How a Nanobody Meets a DUF3081 Domain-Containing Protein

What does a binder see when it looks at this target? It sees a mixed surface: one side of a helical stretch, with greasy side chains set among polar ones, and beside it a run of loops and strand edges carrying an acidic residue and several aromatic ones. The target is a DUF3081 domain-containing protein from Alteromonadales, and the chain shown may be only one domain of it. The binder is a nanobody, a single antibody domain that reaches its target mainly through three loops, CDR1, CDR2 and CDR3. Everything said here about structure or outcome is a computer model's opinion, not a laboratory measurement.

Target sequence: MKNQLDVSGLLAAFNKISQYGQRTESGYKLDGIEASSDFDGYTVYLSDGVSQLTVFFHNKYQLDTPDNAASERLLNKLTYIQTHEY
Starting binder sequence: QVQLVESGGGLVQAGGSLRLSCAASGRIFSINGMAWFRQAPGKEREFVAAVSRSGRAAYADSVKGRFTISRDNAKNTVFLQMNSLKPEDTAVYYCAAGFVFLGDIPEEYFFYWGQGTQVTVSS

In silico complex, binder last:
Amino acid sequence: MKNQLDVSGLLAAFNKISQYGQRTESGYKLDGIEASSDFDGYTVYLSDGVSQLTVFFHNKYQLDTPDNAASERLLNKLTYIQTHEY
Amino acid sequence: QVQLVESGGGLVQAGGSLRLSCAASGRIFSINGMAWFRQAPGKEREFVAAVSRSGRAAYADSVKGRFTISRDNAKNTVFLQMNSLKPEDTAVYYCAAGFVFLGDIPEEYFFYWGQGTQVTVSS
């Protein structure tokens, strides 16, 4: 199943969570999505607690999810965050 | 709200030097890599230099050996030291914040942009 967002959109969502979200032990959290990364951003993680999207450099990503409904919920939330004005 | 502010542009003779500065708000600076892009009249905006959060730098071939990018984390400021300037370096220089990957540094990975500062190199 293909992601609705491209890598650029996923990075935009990550940036909004990191800028406007609340600091957590591993990163930042906004609107139910936790964002974290390694130090230089080679690997970026986005999770709603049920599913996890991992973004690698070279325009690659991997979605770890229990089913299609869970994946859709995560992707829809990321699209919302990407486009929402905070 | 724009939270990147460039300064240090101006007119300089060929062979001269300028140092550009870009002040960023604290969270933008701390969560992002920083870069300089430039746009000459009638041309597309092009990558100049980038520095990651850890200080890893990358340069366009046209500026290697002449330009140095650095970041001062205590001041939330990124600098571009431009030496041996040439007329072809004339452009508006933009500071940007975003992702600095190894190799390719496309401008669509930069989500915060300053207003730009003019650099003019006379012959």
């Amino acid at each position: 199943m293909k992601n609705q967002l491209d890598v650029s959109g996923l990075l935009a969502a990550f940036n909004k969570i990191s800028q406007y979200g609340q600091r957590t032990e591993s990163g930042y959290k906004l609107d139910g999505i936790e964002a974290s990364s390694d130090f230089d951003g080679y690997t970026v993680y986005l999770s709603d607690g049920v599913s996890q999207l991992t973004v690698f450099f070279h325009n690659k990503y991997q979605l770890d999810t229990p089913d299609n409904a869970a994946s859709e919920r995560l992707l829809n939330k990321l699209t919302y965050i990407q486009t929402h004005e905070y | 709200q724009v939270q990147l502010v460039e300064s240090g542009g101006g007119l300089v003779q060929a062979g001269g030097s300028l140092r550009l500065s870009c002040a960023a708000s604290g969270r933008i600076f701390s969560i992002n890599g920083m870069a300089w892009f430039r746009q000459a009249p009638g041309k597309e905006r092009e990558f100049v230099a980038a520095v990651s959060r850890s200080g890893r730098a990358a340069y366009a071939d046209s500026v290697k050996g002449r330009f140095t990018i650095s970041r001062d984390n205590a001041k939330n400021t990124v600098f571009l030291q431009m030496n041996s300037l040439k007329p072809e370096d004339t452009a508006v220089y933009y500071c940007a914040a975003g992702f600095v990957f190894l190799g390719d540094i496309p401008e669509e990975y930069f989500f915060y942009w300053g207003q730009g500062t003019q650099v003019t190199v006379s012959s």

Where do the loops land? Residues are numbered sequentially along each chain. In the starting model, CDR1 lies near the target's Ser18, Gln19 and Tyr28, and CDR2 lies over its Phe39, Asp40 and Tyr42. CDR3 covers the helical residues Val7, Ser8, Leu11, Ala12, Phe14 and Asn15, and reaches across to Val44, Phe57 and Asn59. This starting design is the first template. Each trial is compared with the current template, and a variant replaces it only when it is predicted to do better.

I'm worried that R27T, I31L, N32R and S54T together might wreck binding. Should I be? No, binding is predicted to stay about the same, and the template stands. In CDR1, Arg27 hydrogen-bonds to the backbone of the target's Ser18, Gln19 and Gly21, while Thr27 makes no lasting contact. Leu31 keeps the touch on Tyr28 but loses Ser18. Arg32, where Asn32 only brushes Asn15, now hydrogen-bonds to Asn15 and Ser18. In CDR2, Thr54 rests on Phe39 and Asp40 but gives up the hydrogen bond Ser54 makes to Asp40. Perhaps the new arginine's bonds offset those lost with the old one.

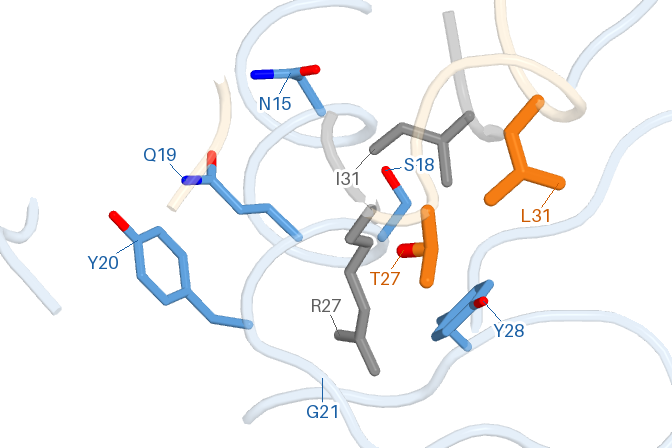
Close-up of R27T and I31L near target residues Asn15, Ser18, Gln19, Tyr20, Gly21 and Tyr28, with the old side chains gray, the new ones orange and the target blue. Only one of the repeated predictions is pictured each time, with dashes for its possible hydrogen bonds; the text counts only contacts that most of the models share.

Does the pair F99H and F101I, both in CDR3, leave binding unchanged? Yes, the prediction is about level, so the template stays. Phe99 sits against the target's Leu11, Phe14 and Val44; His99 keeps Leu11, moves to Tyr42, and hydrogen-bonds to the backbone of Gly41 and Tyr42. Phe101 rests on Leu11 and Phe57, whereas Ile101 makes only glancing contact with Tyr42, Phe57 and His58. The polar ring of histidine may repay some of what the smaller isoleucine loses.

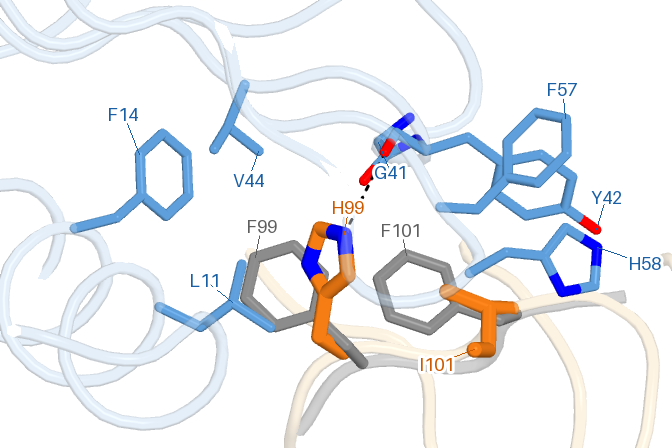
Close-up of F99H and F101I near target residues Leu11, Phe14, Gly41, Tyr42, Val44, Phe57 and His58.

F111Y: keep or toss, binding-wise? Toss; binding is predicted to worsen, and the template is unchanged. Phe111, in CDR3, nestles against the target's Leu11, Ala12 and Asn15. Tyrosine is the same ring with a polar hydroxyl added, yet the model cannot settle on a placement for this variant. With no dependable contacts to read, the cause stays open.

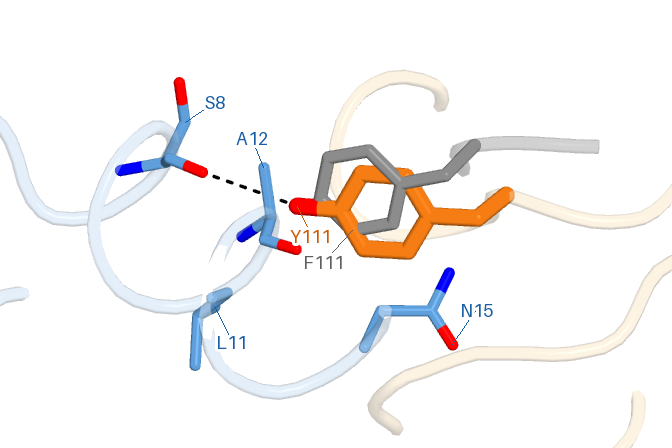
Close-up of F111Y near target residues Ser8, Leu11, Ala12 and Asn15.

Is the variant with R27Y, S52H, F101W and Y112R a weaker or stronger partner for the target? Weaker, the model suggests, and the template holds its place. Four contacts are at stake: Arg27 at Ser18, Gln19, Gly21 and Tyr28; Ser52 of CDR2, which grazes Asp40; Phe101 at Leu11 and Phe57; and Tyr112 of CDR3, which hydrogen-bonds to Gln19 and rests on it. No reliable arrangement emerges for the replacements, so the blame cannot be divided among them.

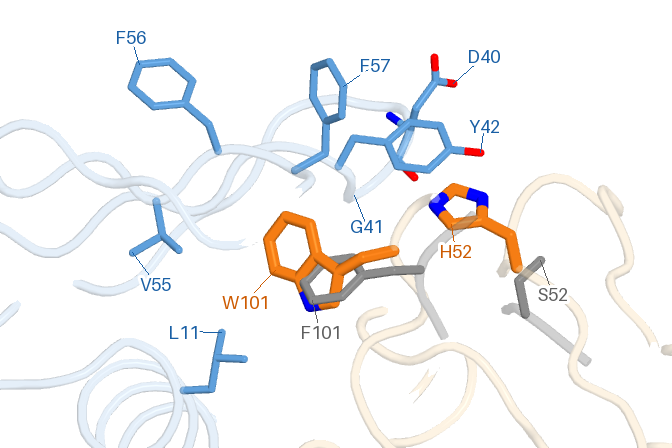
Close-up of F101W and S52H near target residues Leu11, Asp40, Gly41, Tyr42, Val55, Phe56 and Phe57.

Would you be able to tell me whether I31W with Y109G damages the interface between this binder and the target? Yes, binding likely suffers, by the model's estimate, and the template remains. Ile31 in CDR1 lies against the target's Ser18 and Tyr28. Tyr109 in CDR3 covers Val7, Ser8 and Leu11 and hydrogen-bonds to Asn59. Glycine has no side chain to do any of that, which may be part of the trouble, but the model gives no trustworthy pose, and the bulkier tryptophan came along too.

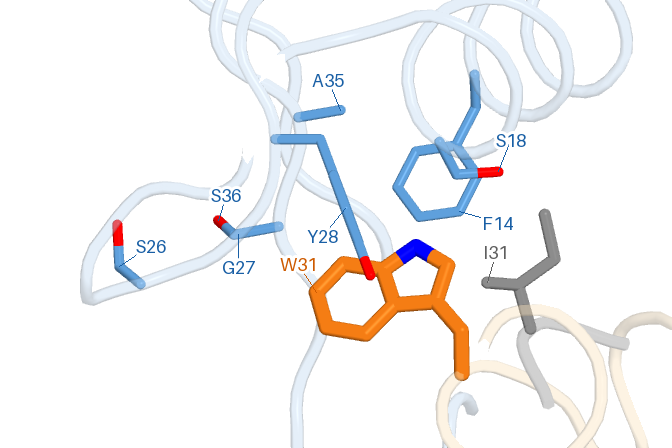
Close-up of I31W near target residues Phe14, Ser18, Ser26, Gly27, Tyr28, Ala35 and Ser36.

Would you expect I31R, S52G, F99V and Y112F to help this binder engage the target? No, they are predicted to hinder engagement, and the template carries on. Ile31 touches Ser18 and Tyr28, Ser52 grazes Asp40, Phe99 fills in against Leu11, Phe14 and Val44, and Tyr112 bonds to Gln19. Valine is smaller than phenylalanine and has no ring; phenylalanine at 112 lacks tyrosine's hydroxyl. Either could matter, but the variant's placement is unclear and the four changes are not separated.

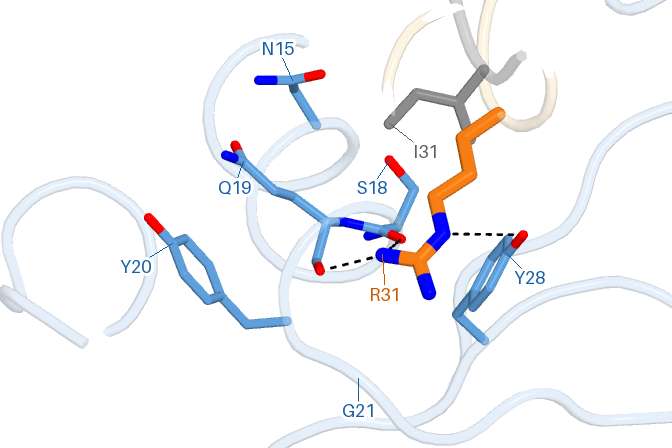
Close-up of I31R near target residues Asn15, Ser18, Gln19, Tyr20, Gly21 and Tyr28.

I'm worried that I28S and S52T might wreck binding. Should I be? No, together they are predicted to enhance it, and this variant becomes the new template. At 28, in CDR1, isoleucine and serine alike only skim the target's Gln19. At 52, serine just grazes Asp40, while threonine hydrogen-bonds to it. Elsewhere, the unchanged Asn32 now hydrogen-bonds to the backbone of Gly41, although Ile31 lets go of Ser18. Threonine's added contact with the acidic Asp40 may help, but the two substitutions arrive together.

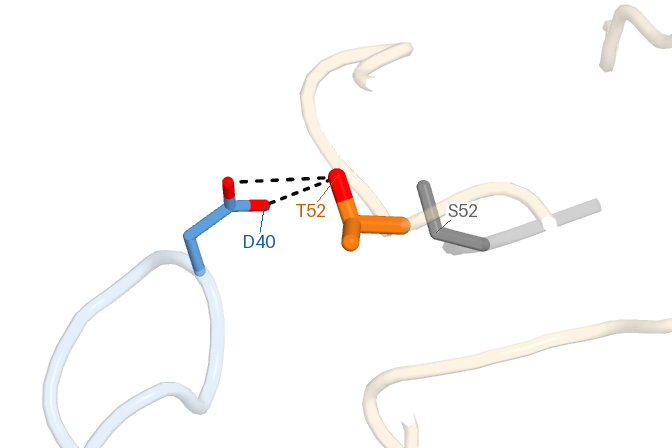
Close-up of S52T near target residue Asp40.

Does F99L leave binding unchanged? No, binding is predicted to go down, and by a lot; the template stays put. Phe99 sits in CDR3 against the target's Leu11, Phe14 and Val44. Leucine is also greasy, but it is smaller and has no aromatic ring, and the model finds no settled pose for it. Since this is the only change, the loss belongs to position 99; a likely reason is that greasiness alone does not replace the ring.

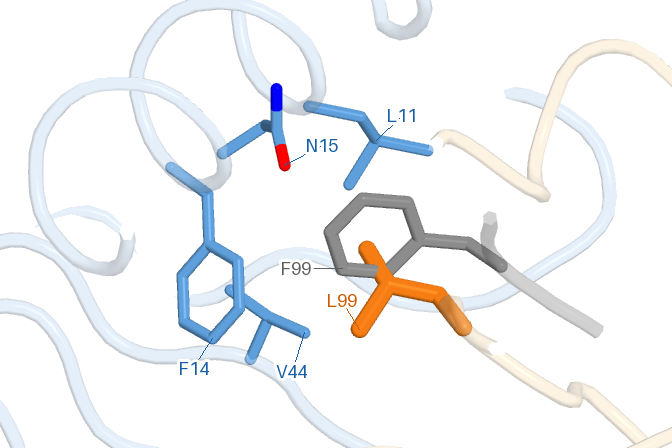
Close-up of F99L near target residues Leu11, Phe14, Asn15 and Val44.

N32P: keep or toss, binding-wise? Keep; binding is predicted to improve, and proline enters the template. Asn32, in CDR1, hydrogen-bonds to the backbone of the target's Gly41 and rests on that residue. Pro32 cannot make that side-chain bond, but it lies against both Asp40 and Gly41, and the neighboring Phe29 now reaches Phe39. It seems that broader nonpolar contact more than repays one lost hydrogen bond here.

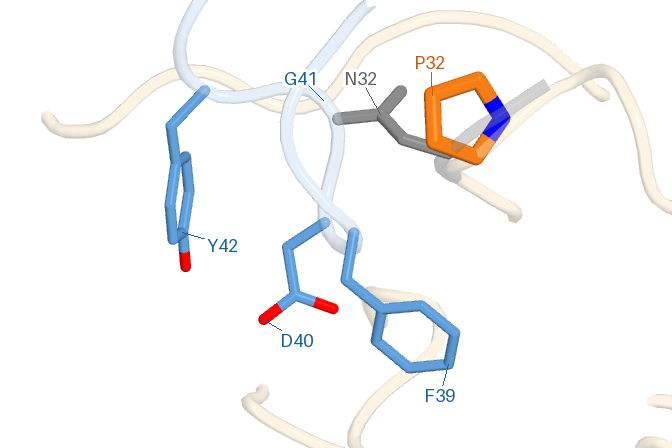
Close-up of N32P near target residues Phe39, Asp40, Gly41 and Tyr42.

Is the R27L, E108L variant a weaker or stronger partner for the target? Weaker, it appears from the model, and the template is kept. Arg27 hydrogen-bonds to the target's backbone at Ser18, Gln19 and Gly21 and lies along Gln19 and Tyr28; Leu27 holds on to nothing steadily. In CDR3, Glu108 and Leu108 both rest on Ser8. The visible loss is therefore mostly at 27, where leucine has no polar group to offer, though the pair was not split.

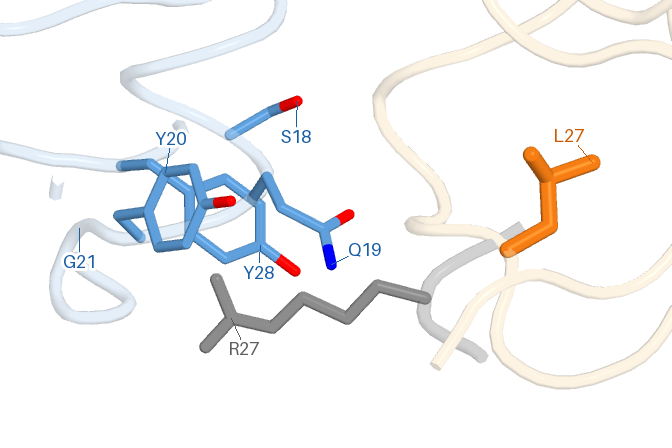
Close-up of R27L near target residues Ser18, Gln19, Tyr20, Gly21 and Tyr28.

Would you be able to tell me whether T52K, R56K, F99I and F101S damage the interface between this binder and the target? Yes, binding likely suffers badly, according to the prediction, and the template is untouched. In CDR2, Thr52 hydrogen-bonds to Asp40 and Arg56 lies on Tyr42. In CDR3, Phe99 covers Leu11, Phe14 and Val44, and Phe101 covers Leu11, Tyr42 and Phe57. Two aromatic rings vanish at once, a plausible cause, but the pose is unresolved and the lysines cannot be excluded.

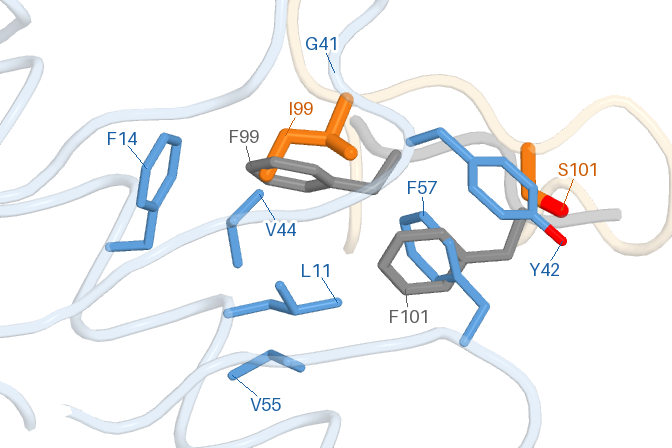
Close-up of F99I and F101S near target residues Leu11, Phe14, Gly41, Tyr42, Val44, Val55 and Phe57.

Would you expect S30T, V100S, F101L and F111T to help this binder engage the target? No, they are predicted to hinder it severely, and the template stands. The whole binder shifts on the target. Ser30 in CDR1 loses its hydrogen bond to Gln19 and its contact with Tyr28. Leu101 keeps Tyr42 but not Leu11 or Phe57, and Thr111 trades Leu11 and Ala12 for a hydrogen bond to Asn15 and contact with Gln19. Ser100, like Val100, makes only light contact. Smaller side chains at 101 and 111 may leave the helix poorly covered.

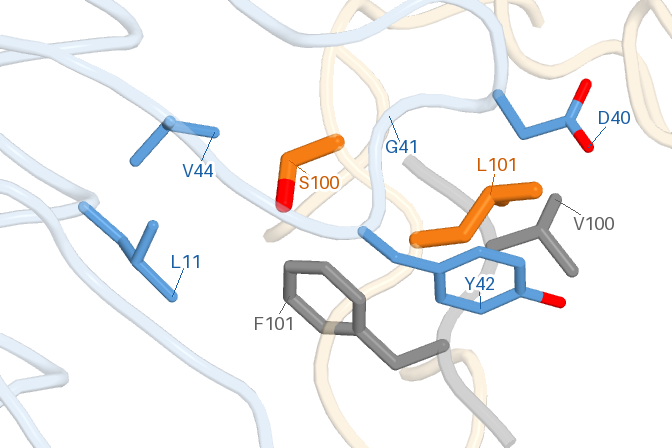
Close-up of F101L and V100S, with the old binder laid onto the new pose, near target residues Leu11, Asp40, Gly41, Tyr42 and Val44.

I'm worried that G103D might wreck binding. Should I be? No, it is predicted to leave binding about where it was, and the template keeps its glycine. Gly103, in CDR3, makes no steady contact with the target. Asp103 gains a hydrogen bond to His58. So a new bond appears in the model without a clear gain in predicted binding, and the contacts do not say why.

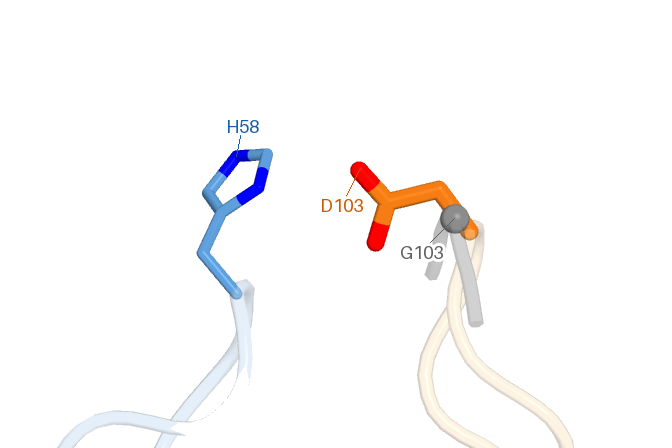
Close-up of G103D near target residue His58.

Does F111Y, now placed in the current template, leave binding unchanged? No, binding is predicted to go down, so Phe111 stays. This time the model does show a pose. Tyr111 keeps every contact Phe111 has, with Leu11, Ala12 and Asn15, and adds hydrogen bonds to the backbone of Ser8 and Ala12. On paper that looks like a gain, so the contacts do not explain the verdict.

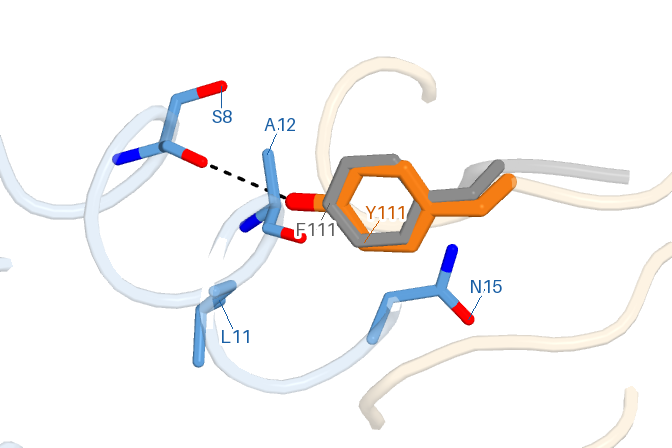
Close-up of F111Y near target residues Ser8, Leu11, Ala12 and Asn15.

S28T, P32Y, S54G and P106R: keep or toss, binding-wise? Toss; binding is predicted to worsen, and the template persists. Tyr32 hydrogen-bonds to Asn15 and Gln19 but abandons Pro32's place on Asp40 and Gly41. Gly54 keeps a backbone hydrogen bond to Asp40 but loses the side-chain bond and the contact with Phe39. Thr28 merely skims Tyr28, and Arg106 in CDR3 picks up Asn59. Weaker cover over Phe39 and Asp40 may outweigh the gains, though no single change can be singled out.

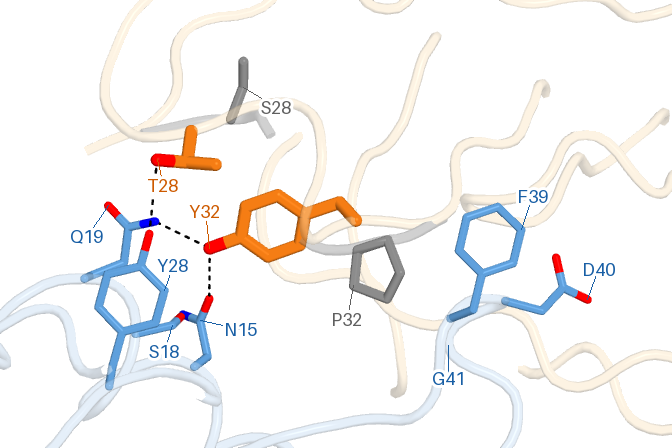
Close-up of P32Y and S28T near target residues Asn15, Ser18, Gln19, Tyr28, Phe39, Asp40 and Gly41.

Is the variant with G103D, P106R, F110L and F111Y, all in CDR3, a weaker or stronger partner for the target? Stronger, it appears, and by a large predicted margin; all four enter the template. Asp103 hydrogen-bonds to His58. Tyr111 hydrogen-bonds to the backbone of Leu11 and Ala12 and rests on Ala12 and Asn15. Positions 106 and 110 make no steady contact before or after. Yet G103D alone is neutral and F111Y alone is unfavorable, so the benefit belongs to the combination, and the contacts do not reveal how it arises.

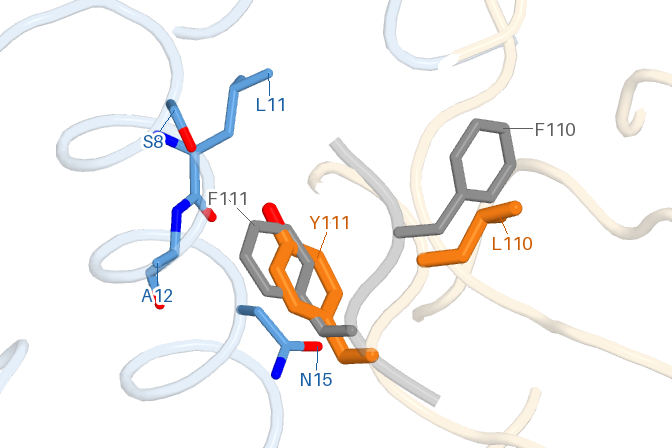
Close-up of F111Y and F110L near target residues Ser8, Leu11, Ala12 and Asn15.

Would you be able to tell me whether R27F, T52V, R106L and Y112Q damage the interface between this binder and the target? Yes, binding likely suffers greatly in the model's view, and the template is retained. Phe27 keeps none of Arg27's steady contacts. Val52 still rests on Asp40 but cannot hydrogen-bond to it through its side chain. Gln112 loses Tyr112's hydrogen bond to Asn15 and its contact with Asn15 and Gln19. Position 106 touches nothing steadily either way. Lost polar contacts are a fair suspect, shared among several positions.

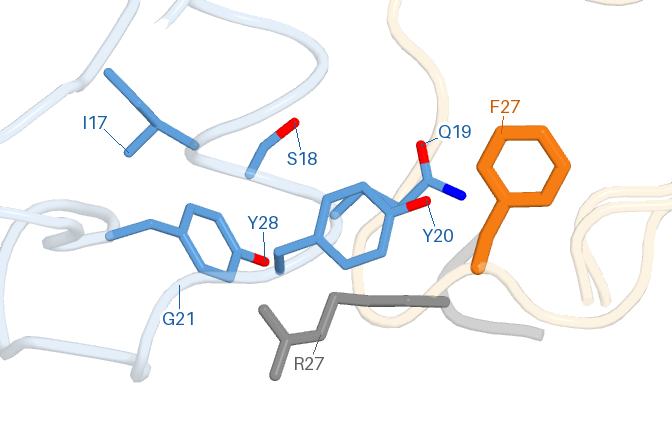
Close-up of R27F near target residues Ile17, Ser18, Gln19, Tyr20, Gly21 and Tyr28.

Would you expect R53H with Y112D to help this binder engage the target? No, the pair is predicted to hinder engagement strongly, and the template stays. Arg53, in CDR2, hydrogen-bonds to the backbone of the target's Phe39 and lies against that residue, while its own backbone bonds to Asp40. Tyr112 holds Asn15 and Gln19. Asp112 is smaller, charged and without a ring, which may suit that spot poorly, but the model offers no firm pose to confirm it.

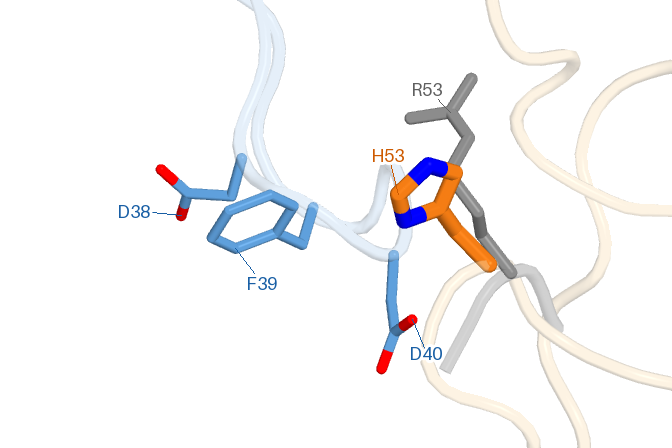
Close-up of R53H near target residues Asp38, Phe39 and Asp40.

I'm worried that S54A, E108N, Y111L and Y112V might wreck binding. Should I be? Yes, binding is predicted to worsen markedly, and the template is not replaced. Ala54 keeps Phe39 and the backbone bond to Asp40 but loses the side-chain bond. Leu111 still covers Leu11, Ala12 and Asn15 but drops tyrosine's hydrogen bonds to the backbone of Leu11 and Ala12. Val112 only skims Asn15 and Gln19, and residue 108 brushes Ser8 as before. Lost polar groups and rings probably contribute, in proportions unknown.

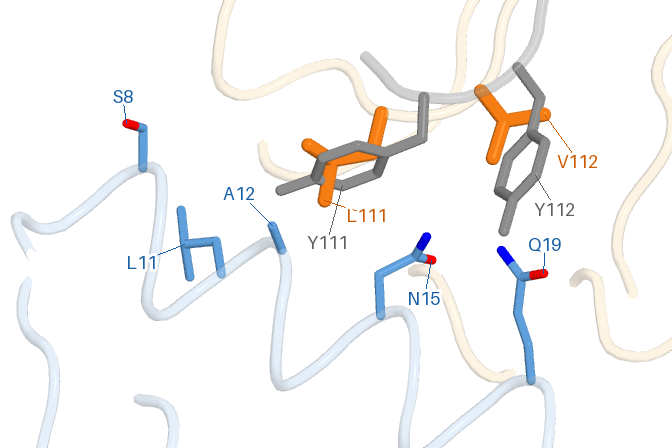
Close-up of Y111L and Y112V near target residues Ser8, Leu11, Ala12, Asn15 and Gln19.

Which design stands at the end? It is the template that took in G103D, P106R, F110L and F111Y on top of I28S, S52T and N32P. It is predicted to bind far better than the starting design, and the model is confident of its interface.

Final binder sequence: QVQLVESGGGLVQAGGSLRLSCAASGRSFSIPGMAWFRQAPGKEREFVAAVTRSGRAAYADSVKGRFTISRDNAKNTVFLQMNSLKPEDTAVYYCAAGFVFLDDIREEYLYYWGQGTQVTVSS

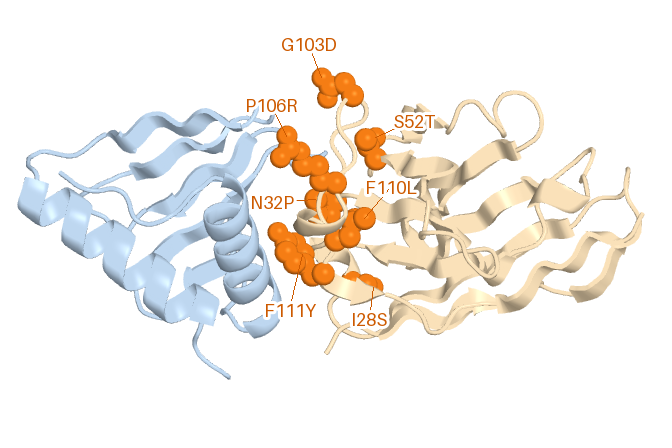
The whole final complex, with the target pale blue, the binder pale orange, and the side chains that differ from the start shown as orange spheres.

So what does this target want from a binder? Along the helix, the predictions favor aromatic cover from CDR3. Phe99 is the clearest case: leucine alone is costly, valine and isoleucine appear only in losing groups, and histidine, also a ring, appears in a group that holds level. Phe101 and Tyr112 look worth keeping too, though their replacements always came with other changes. At 111, tyrosine is favored only alongside the other CDR3 changes; alone, it is predicted to hurt.

Around Phe39, Asp40 and Gly41, the predictions favor compact side chains at three positions: Pro32, Thr52 and Ser54, the last two also hydrogen-bonding to Asp40. Proline at 32 is supported on its own; threonine at 52 came with a partner. Arg53 and Arg56 complete this patch, the latter through a salt bridge with Asp40 in the final model, but neither was tested alone. Lysine at 52 sits in a badly losing group, so positive charge near Asp40 is no guarantee.

At the edge near Ser18, Gln19 and Gly21, Arg27 supplies polar contacts that no replacement reproduces, yet one group without it holds level, so it looks useful rather than proven essential. What is best avoided? Trading the ring at 99 for an aliphatic side chain, stripping several contact residues at once, and assuming that one more hydrogen bond means better binding: G103D gains one and F111Y gains two, and neither is predicted to help by itself.